# A minibinder against a Streptomyces NlpC/P60 protein

The starting design is a 77-residue minibinder that lays its first and third helices against an NlpC/P60 domain-containing protein from Streptomyces. Every structure and outcome described here is a computed prediction, with no experiment behind it.

Target sequence: MSGMLLRLACTTALAAQAVLVPAPAAAAPDPQRPGAAPQRPVAAPQRPASQLLTDLQQLYRQAEKATETYNATAEKLKRQRAEVSRLDGRLARARLALQDSRSDAGRLARGQYQGTGGLGPYARLLLAPDPQYALDEGHVIGELARAQARTVHRLTATEKQSDALARAARKALDTQLTLADRQREQRDDVQKRLDDVTRLLASLTPAQLSAVTALEQRGVTAAQQKLATSGSLPAARRASPEGARAVRYAMDQLGKPYRWGAQGPDSYDCSGLTTQAWEHAGRTIPRTSQEQWRRLKRIPLGELRPGDLVVYFPDATHVAMYVGAGKVVQAPRPGERIQMSPLASNPVLGAVRPDDQAPVTEAR

Starting design: SEPRRIFKRDYRATLPEAEALLRRVEARAAREGASGATRRELAALRRELERLRRRRDEPDSQDMTDLLDVEGRLMAM

Predicted starting complex, target first:
């Protein structure tokens, strides 16, 4: 097994352990072996290796595109859950303030019924025995009127605040539920795309798989040589302190499995690896490869340094970390492991730099 | 462990690539009469590769980073 599916990192390929069956001269399935008997009923039509490679590459791209769409929704949902939690806390406090305002209004109403808040002060004023006593009752009436106004104002204000927060909380929860439904649909779409990949791989004979992997490897080698001869490969450049830490983290993940939607510590997808590497370096970057491409500073390929990110495909659906010498570390695709790969292992869209630190003055 | 085994394998695959590149650059420098500065840099890179070769049984992430830096410098020459 010597193809890009199986040899990119000298790790287990998607097909090697699950789908590759013993020799088909045994080529008709061996009926005494579990899983050997009907392994070809879904076999692809006999087609050239170039068409099979194109089909396989498109299925992997669609699975990764679906994965990044899911990751984008997961990030939105994470933020929305924090907003709902924040609003729920504010609403709870507003409801306590409203309850206190209602309690104060109730005390005011009971005082008016018992004669302390109603006509009682006015009756005492009308019956006052002398001018000084009448002036004292006037102060009492004024204080009562101001207390009543403050109580009514606080009740109105706390009702308004509680109502506004209840509406905001309902709206925020509706948005959360919509995002949760969307995430669930996108998870199902990822699984559907992965099933398509598995189905195509399961349909290949060992000879077809070998031919496809050899063809893919030749394409990568040719693309890498073209970068080298065009002068587009970067000169040796030093990482920044943060970039060096990010590279060290990514190198320590070599051999861990690819898993869609994962961002460590046991498994990663492509952008999960770059995100966690930079997070451990002390810098937060966007979760998805497309947002990393859109939001991070663009760098010419000739100016790449270790820690920079290489973004692949016209729709920016794959990303890897540059580690020097025309090589990247990546979580490449389902069934493979985190590995070092040639810079041109996929069609390069461009490069981005997460940090703005100066390079270290000496090699590290 | 599986991560350590794959790391070690990748280091051992990269080392011969860098050594072969060094030999090619040294041969070109000899044919073309490289400057004193270039000859000193090549000698320093040769010493560094010999150090990195001694690490091949127990390399760490810094050793891999250093190895890739040496290879990248040679590619630029």

On binder helix 1, I6 rests against target G255 and F7 against target M251 and L254, while E2 and E17 form salt bridges with target R337 and K327, respectively.

On helix 3, S61 hydrogen-bonds to target D252, M64 meets target M251 and M340, and L68 sits against target V323 and M340. Binder E71 and M75 both lean on target A325, and E71 also pairs with target K327. Binder R73 touches target A236, close to the like charge of target R238.

Each round edits the best design so far, called the parent.

## Helix 3 and the surface around target V323

What happens when helix 3 takes the single edit L68M? Computed binding goes down sharply, and the starting design stays the parent. The leucine lies against target V323 and M340, whereas the methionine variant cannot be placed on the target with confidence. Both side chains are hydrophobic, so greasiness alone seems insufficient. This patch may prefer leucine's compact, branched shape to a longer, more flexible chain.

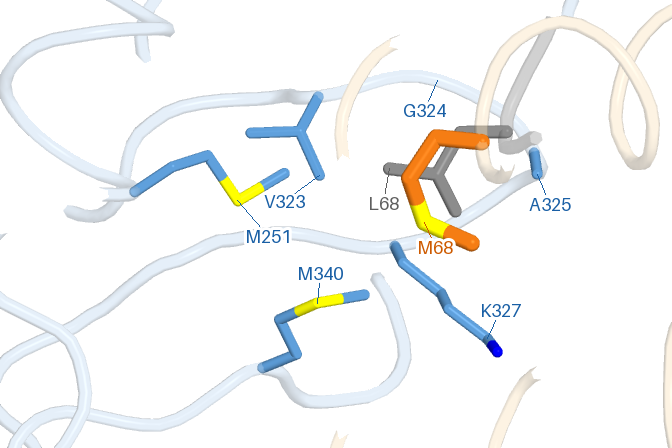
L68M beside target V323, A325 and M340, with the old side chain in gray, the new one in orange and target residues in blue. In every panel, a dashed line is a polar contact in that particular model; a bond that most other predictions lack is treated as absent in the text.

How does L68M fare together with Q62E, M64S and T65L, all on helix 3? Computed binding again falls a long way, and the edits are dropped. In the parent, Q62 only brushes target R248 and R364, and T65 grazes target V247. M64 covers target M251 and M340, which a small, polar serine would struggle to do. The variant has no reliable pose, and because L68M causes a large loss alone, the effects of the other edits are unknown.

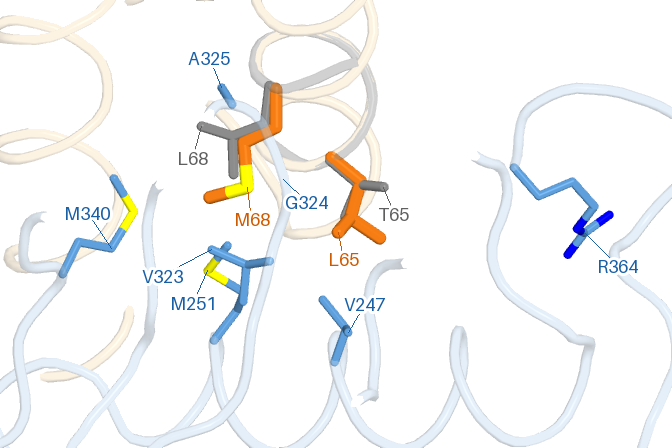
L68M and T65L, with the variant laid onto the parent's pose, near target V247, V323 and M340.

What about L68F and E71Q on helix 3, with R9S and E17A on helix 1? Computed binding drops steeply, so the parent stands. Binder R9 has only a glancing contact with target T11, but E17 and E71 both form salt bridges with target K327, and the edits remove both negative charges. Phenylalanine also brings a bulky ring to the leucine's site. Either change could explain why no dependable binding arrangement emerges.

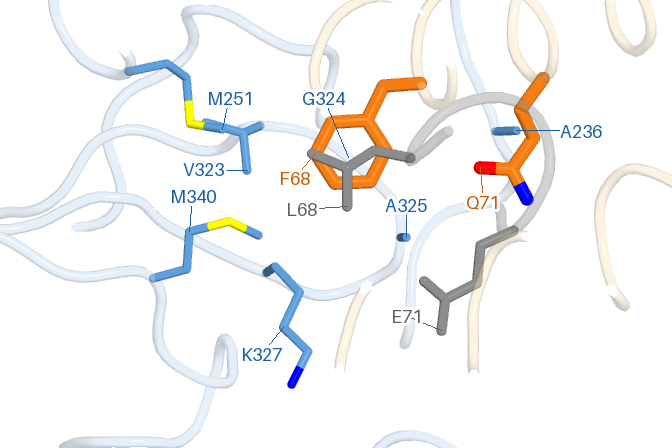
L68F and E71Q with target V323, A325, K327 and M340.

How does L68F do alongside P3E, D10Q and A76L? The result is a large fall in computed binding, and nothing is kept. Apart from L68, the replaced residues touch lightly: P3 near target L254, G255 and K256, D10 near target L254 and M340, and A76 near target A235. Both acidic partners of target K327 remain, yet the pose is still uncertain. That casts suspicion on L68F without isolating it.

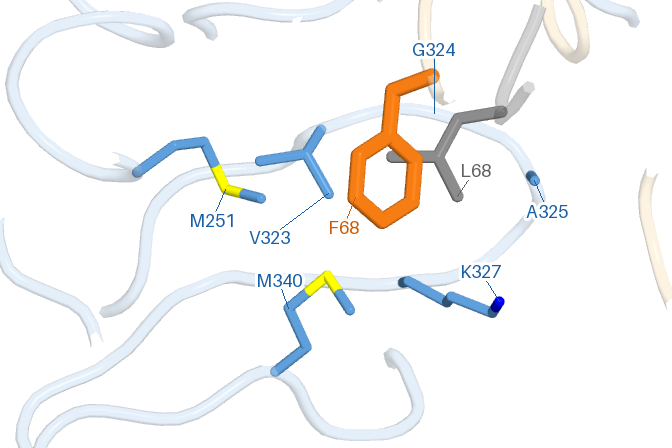
L68F among target M251, V323 and M340.

## Contacts along both helices

What follows from I6V on helix 1 and M75Q on helix 3? Computed binding goes up, and this variant becomes the parent. The smaller valine keeps the contact with target G255 and adds target L254. Glutamine still lies against target A325, and it also hydrogen-bonds to that residue's backbone, a job that suits an amide better than methionine. Either edit, or both, could supply the gain.

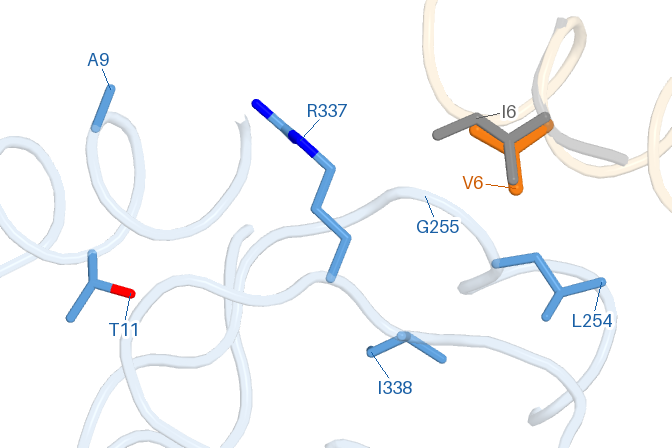
I6V near target L254, G255 and R337.

What does E2M do alone, at the start of helix 1? It sends computed binding down and is not carried forward. In this parent, E2 no longer makes its original salt bridge and only skims target G255 and R337. Methionine keeps just a faint contact with that arginine. The edit may give up a loose electrostatic attraction without gaining any firm packing in this design.

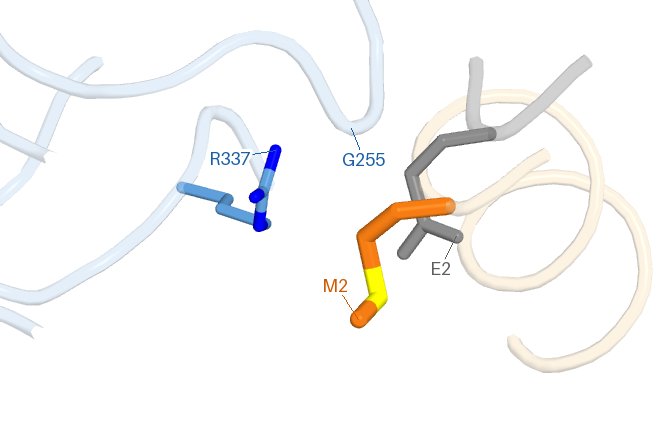
E2M next to target G255 and R337.

How do Q62K and L68F work as a pair on helix 3? Computed binding goes far down, leaving the parent in place. Its L68 nestles against target V323, A325 and M340, while Q62 hardly reaches target R248. The variant's placement is too uncertain to read contacts from. Lysine could be repelled by the arginine, but every variant carrying L68F so far fares badly, which suggests the ring is a poor fit.

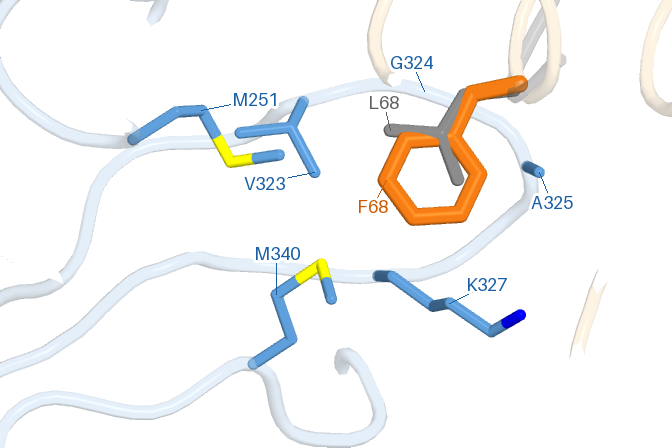
L68F shown with target V323, A325 and M340.

## Helix 1 and the edges of the interface

What comes of D10T on helix 1? Computed binding goes up by a large margin, and the edit joins the parent. Aspartate only grazes target L254 and M340, whereas threonine settles against both, although binder M64 loses its own contact with target M340. A charged carboxylate is costly to shield from water beside hydrophobic side chains. Threonine is neutral and offers a methyl group, which probably suits this surface much better.

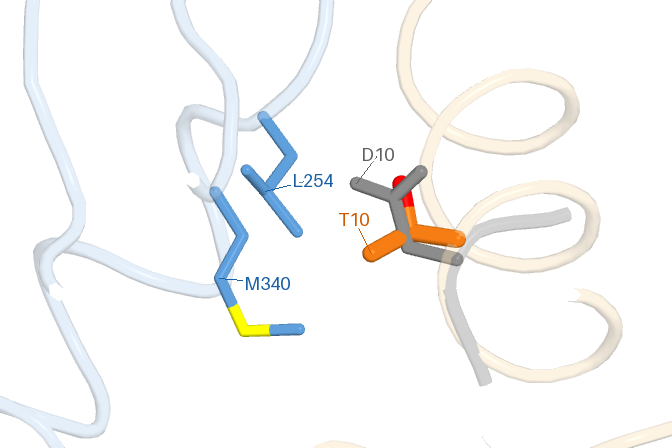
D10T beside target L254 and M340.

What if helix 1 takes E2R and E17Q? Computed binding stays about level, and the parent is retained. Where E2 lightly touches target G255 and R337, arginine lies against R337 but brings like charges together. At binder position 17, a hydrogen bond to target K327 replaces the salt bridge. Both changes may be minor, or their effects may cancel.

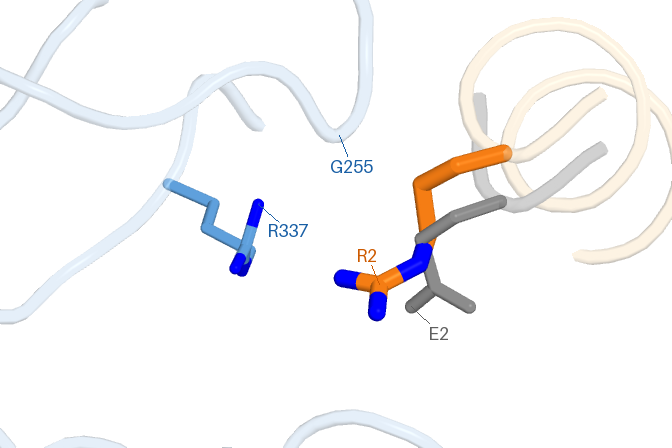
E2R with target G255 and R337.

Where do E2M, V6I and P16V on helix 1, plus A76D on helix 3, take the design? Computed binding rises, and all four edits pass into the new parent. Binder M2 now rests on target R337, which the glutamate only brushed. The restored I6 keeps target G255 and trades target L254 for R337. Position 16 has no lasting target contact either way, though replacing proline may steady the helix.

Unlike the alanine, which makes no consistent contact, binder D76 touches target A235 and hydrogen-bonds to the backbone of target A236. Elsewhere, binder P3 shifts from target K256 to G255, and binder T10 loses target L254. No single edit can take the credit. E2M lowers computed binding alone in an earlier parent, so here it may benefit from its new neighbours or simply be outweighed.

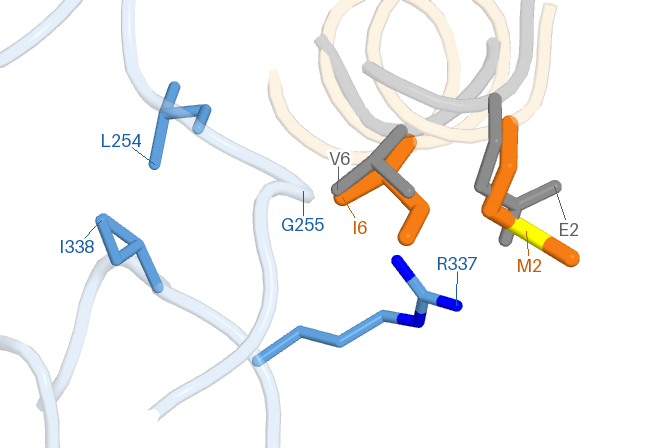
V6I and E2M near target L254, G255 and R337.

## The middle of helix 3 and the tip of helix 1

What is the effect of M64K, T65V, L68Q and Q75N on helix 3? Computed binding goes down heavily, and the parent is unchanged. Lysine and glutamine put charged or polar groups where M64 meets target M251 and L68 meets target V323 and M340. The shorter asparagine might not reach the backbone of target A325, while T65 has only faint contacts to lose, with target V247 and R364. No trustworthy pose is found. Loss of hydrophobic packing is a plausible cause, but the edits cannot be separated.

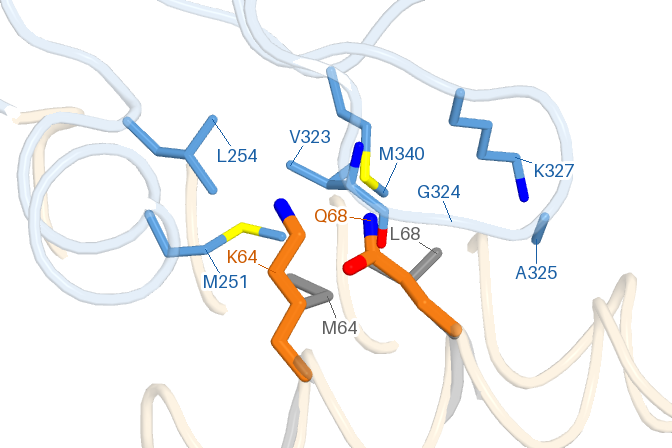
L68Q and M64K, with the variant laid onto the parent's pose, beside target M251, V323 and M340.

And T65V paired with M2E on helix 1? Computed binding is essentially unchanged, so neither is adopted. Glutamate touches target R337 more lightly than methionine does. Valine skims target V247 and R248 in place of V247 and R364, and binder Q62 gains contact with target R248. Both edited positions appear tolerant here, making T65V an unlikely main cause of the previous round's loss.

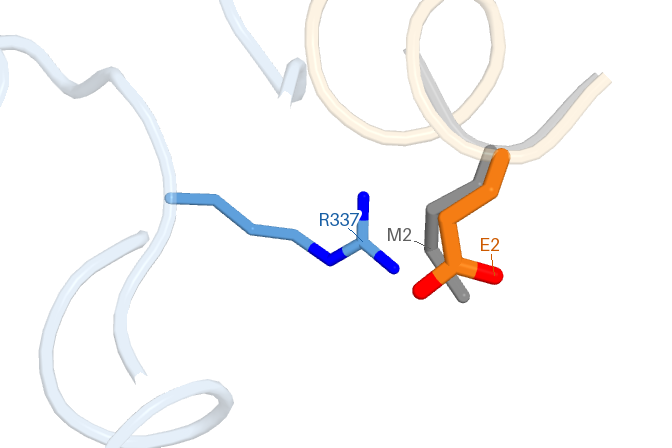
M2E next to target R337.

What does D66Q do on helix 3? Computed binding holds roughly steady, and the parent keeps its aspartate. D66 only just reaches target R364, and glutamine makes no regular contact with the target. The opposite charges apparently meet too loosely to contribute much.

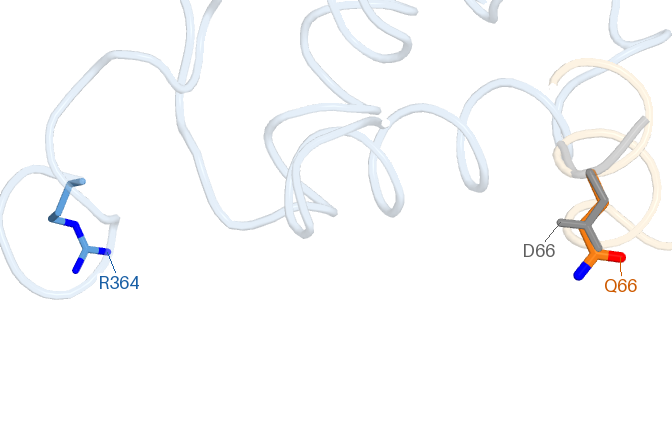
D66Q shown with target R364.

## The whole interface

The best design overall carries E2M, D10T, P16V, M75Q and A76D, with position 6 back at isoleucine. Its computed binding is far above that of the starting design, and its interface is predicted with confidence.

Final design: SMPRRIFKRTYRATLVEAEALLRRVEARAAREGASGATRRELAALRRELERLRRRRDEPDSQDMTDLLDVEGRLQDM

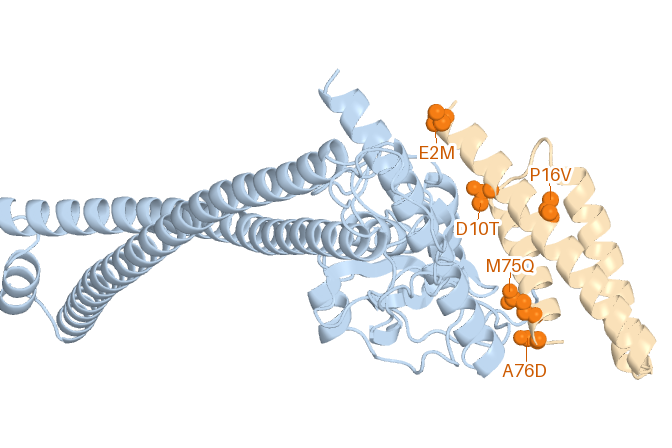
The whole final complex, with the target in pale blue, the binder in pale orange and side chains that differ from the start as orange spheres.

The predictions favor a hydrophobic centre, with binder L68 on target V323 and M340, binder F7 on target M251 and L254, and binder M64 on target M251. Beside target M340, binder position 10 does much better with small, neutral threonine than with aspartate, the only gain traced to a single edit. Binder P3 and I6 cover target G255, while the preference at binder position 2 seems to depend on context.

Around that centre, the favored design uses polar side chains. Binder Q75 and D76 hydrogen-bond to the target backbone at A325 and A236, binder S61 bonds to target D252, and binder E17 and E71 pair with target K327. None of these is tested alone.

Above all, the predictions argue against replacing binder L68: methionine alone, and phenylalanine or glutamine alongside other edits, all come with large losses in computed binding. They also suggest keeping charged side chains away from the target's hydrophobic patch of M251, L254 and M340.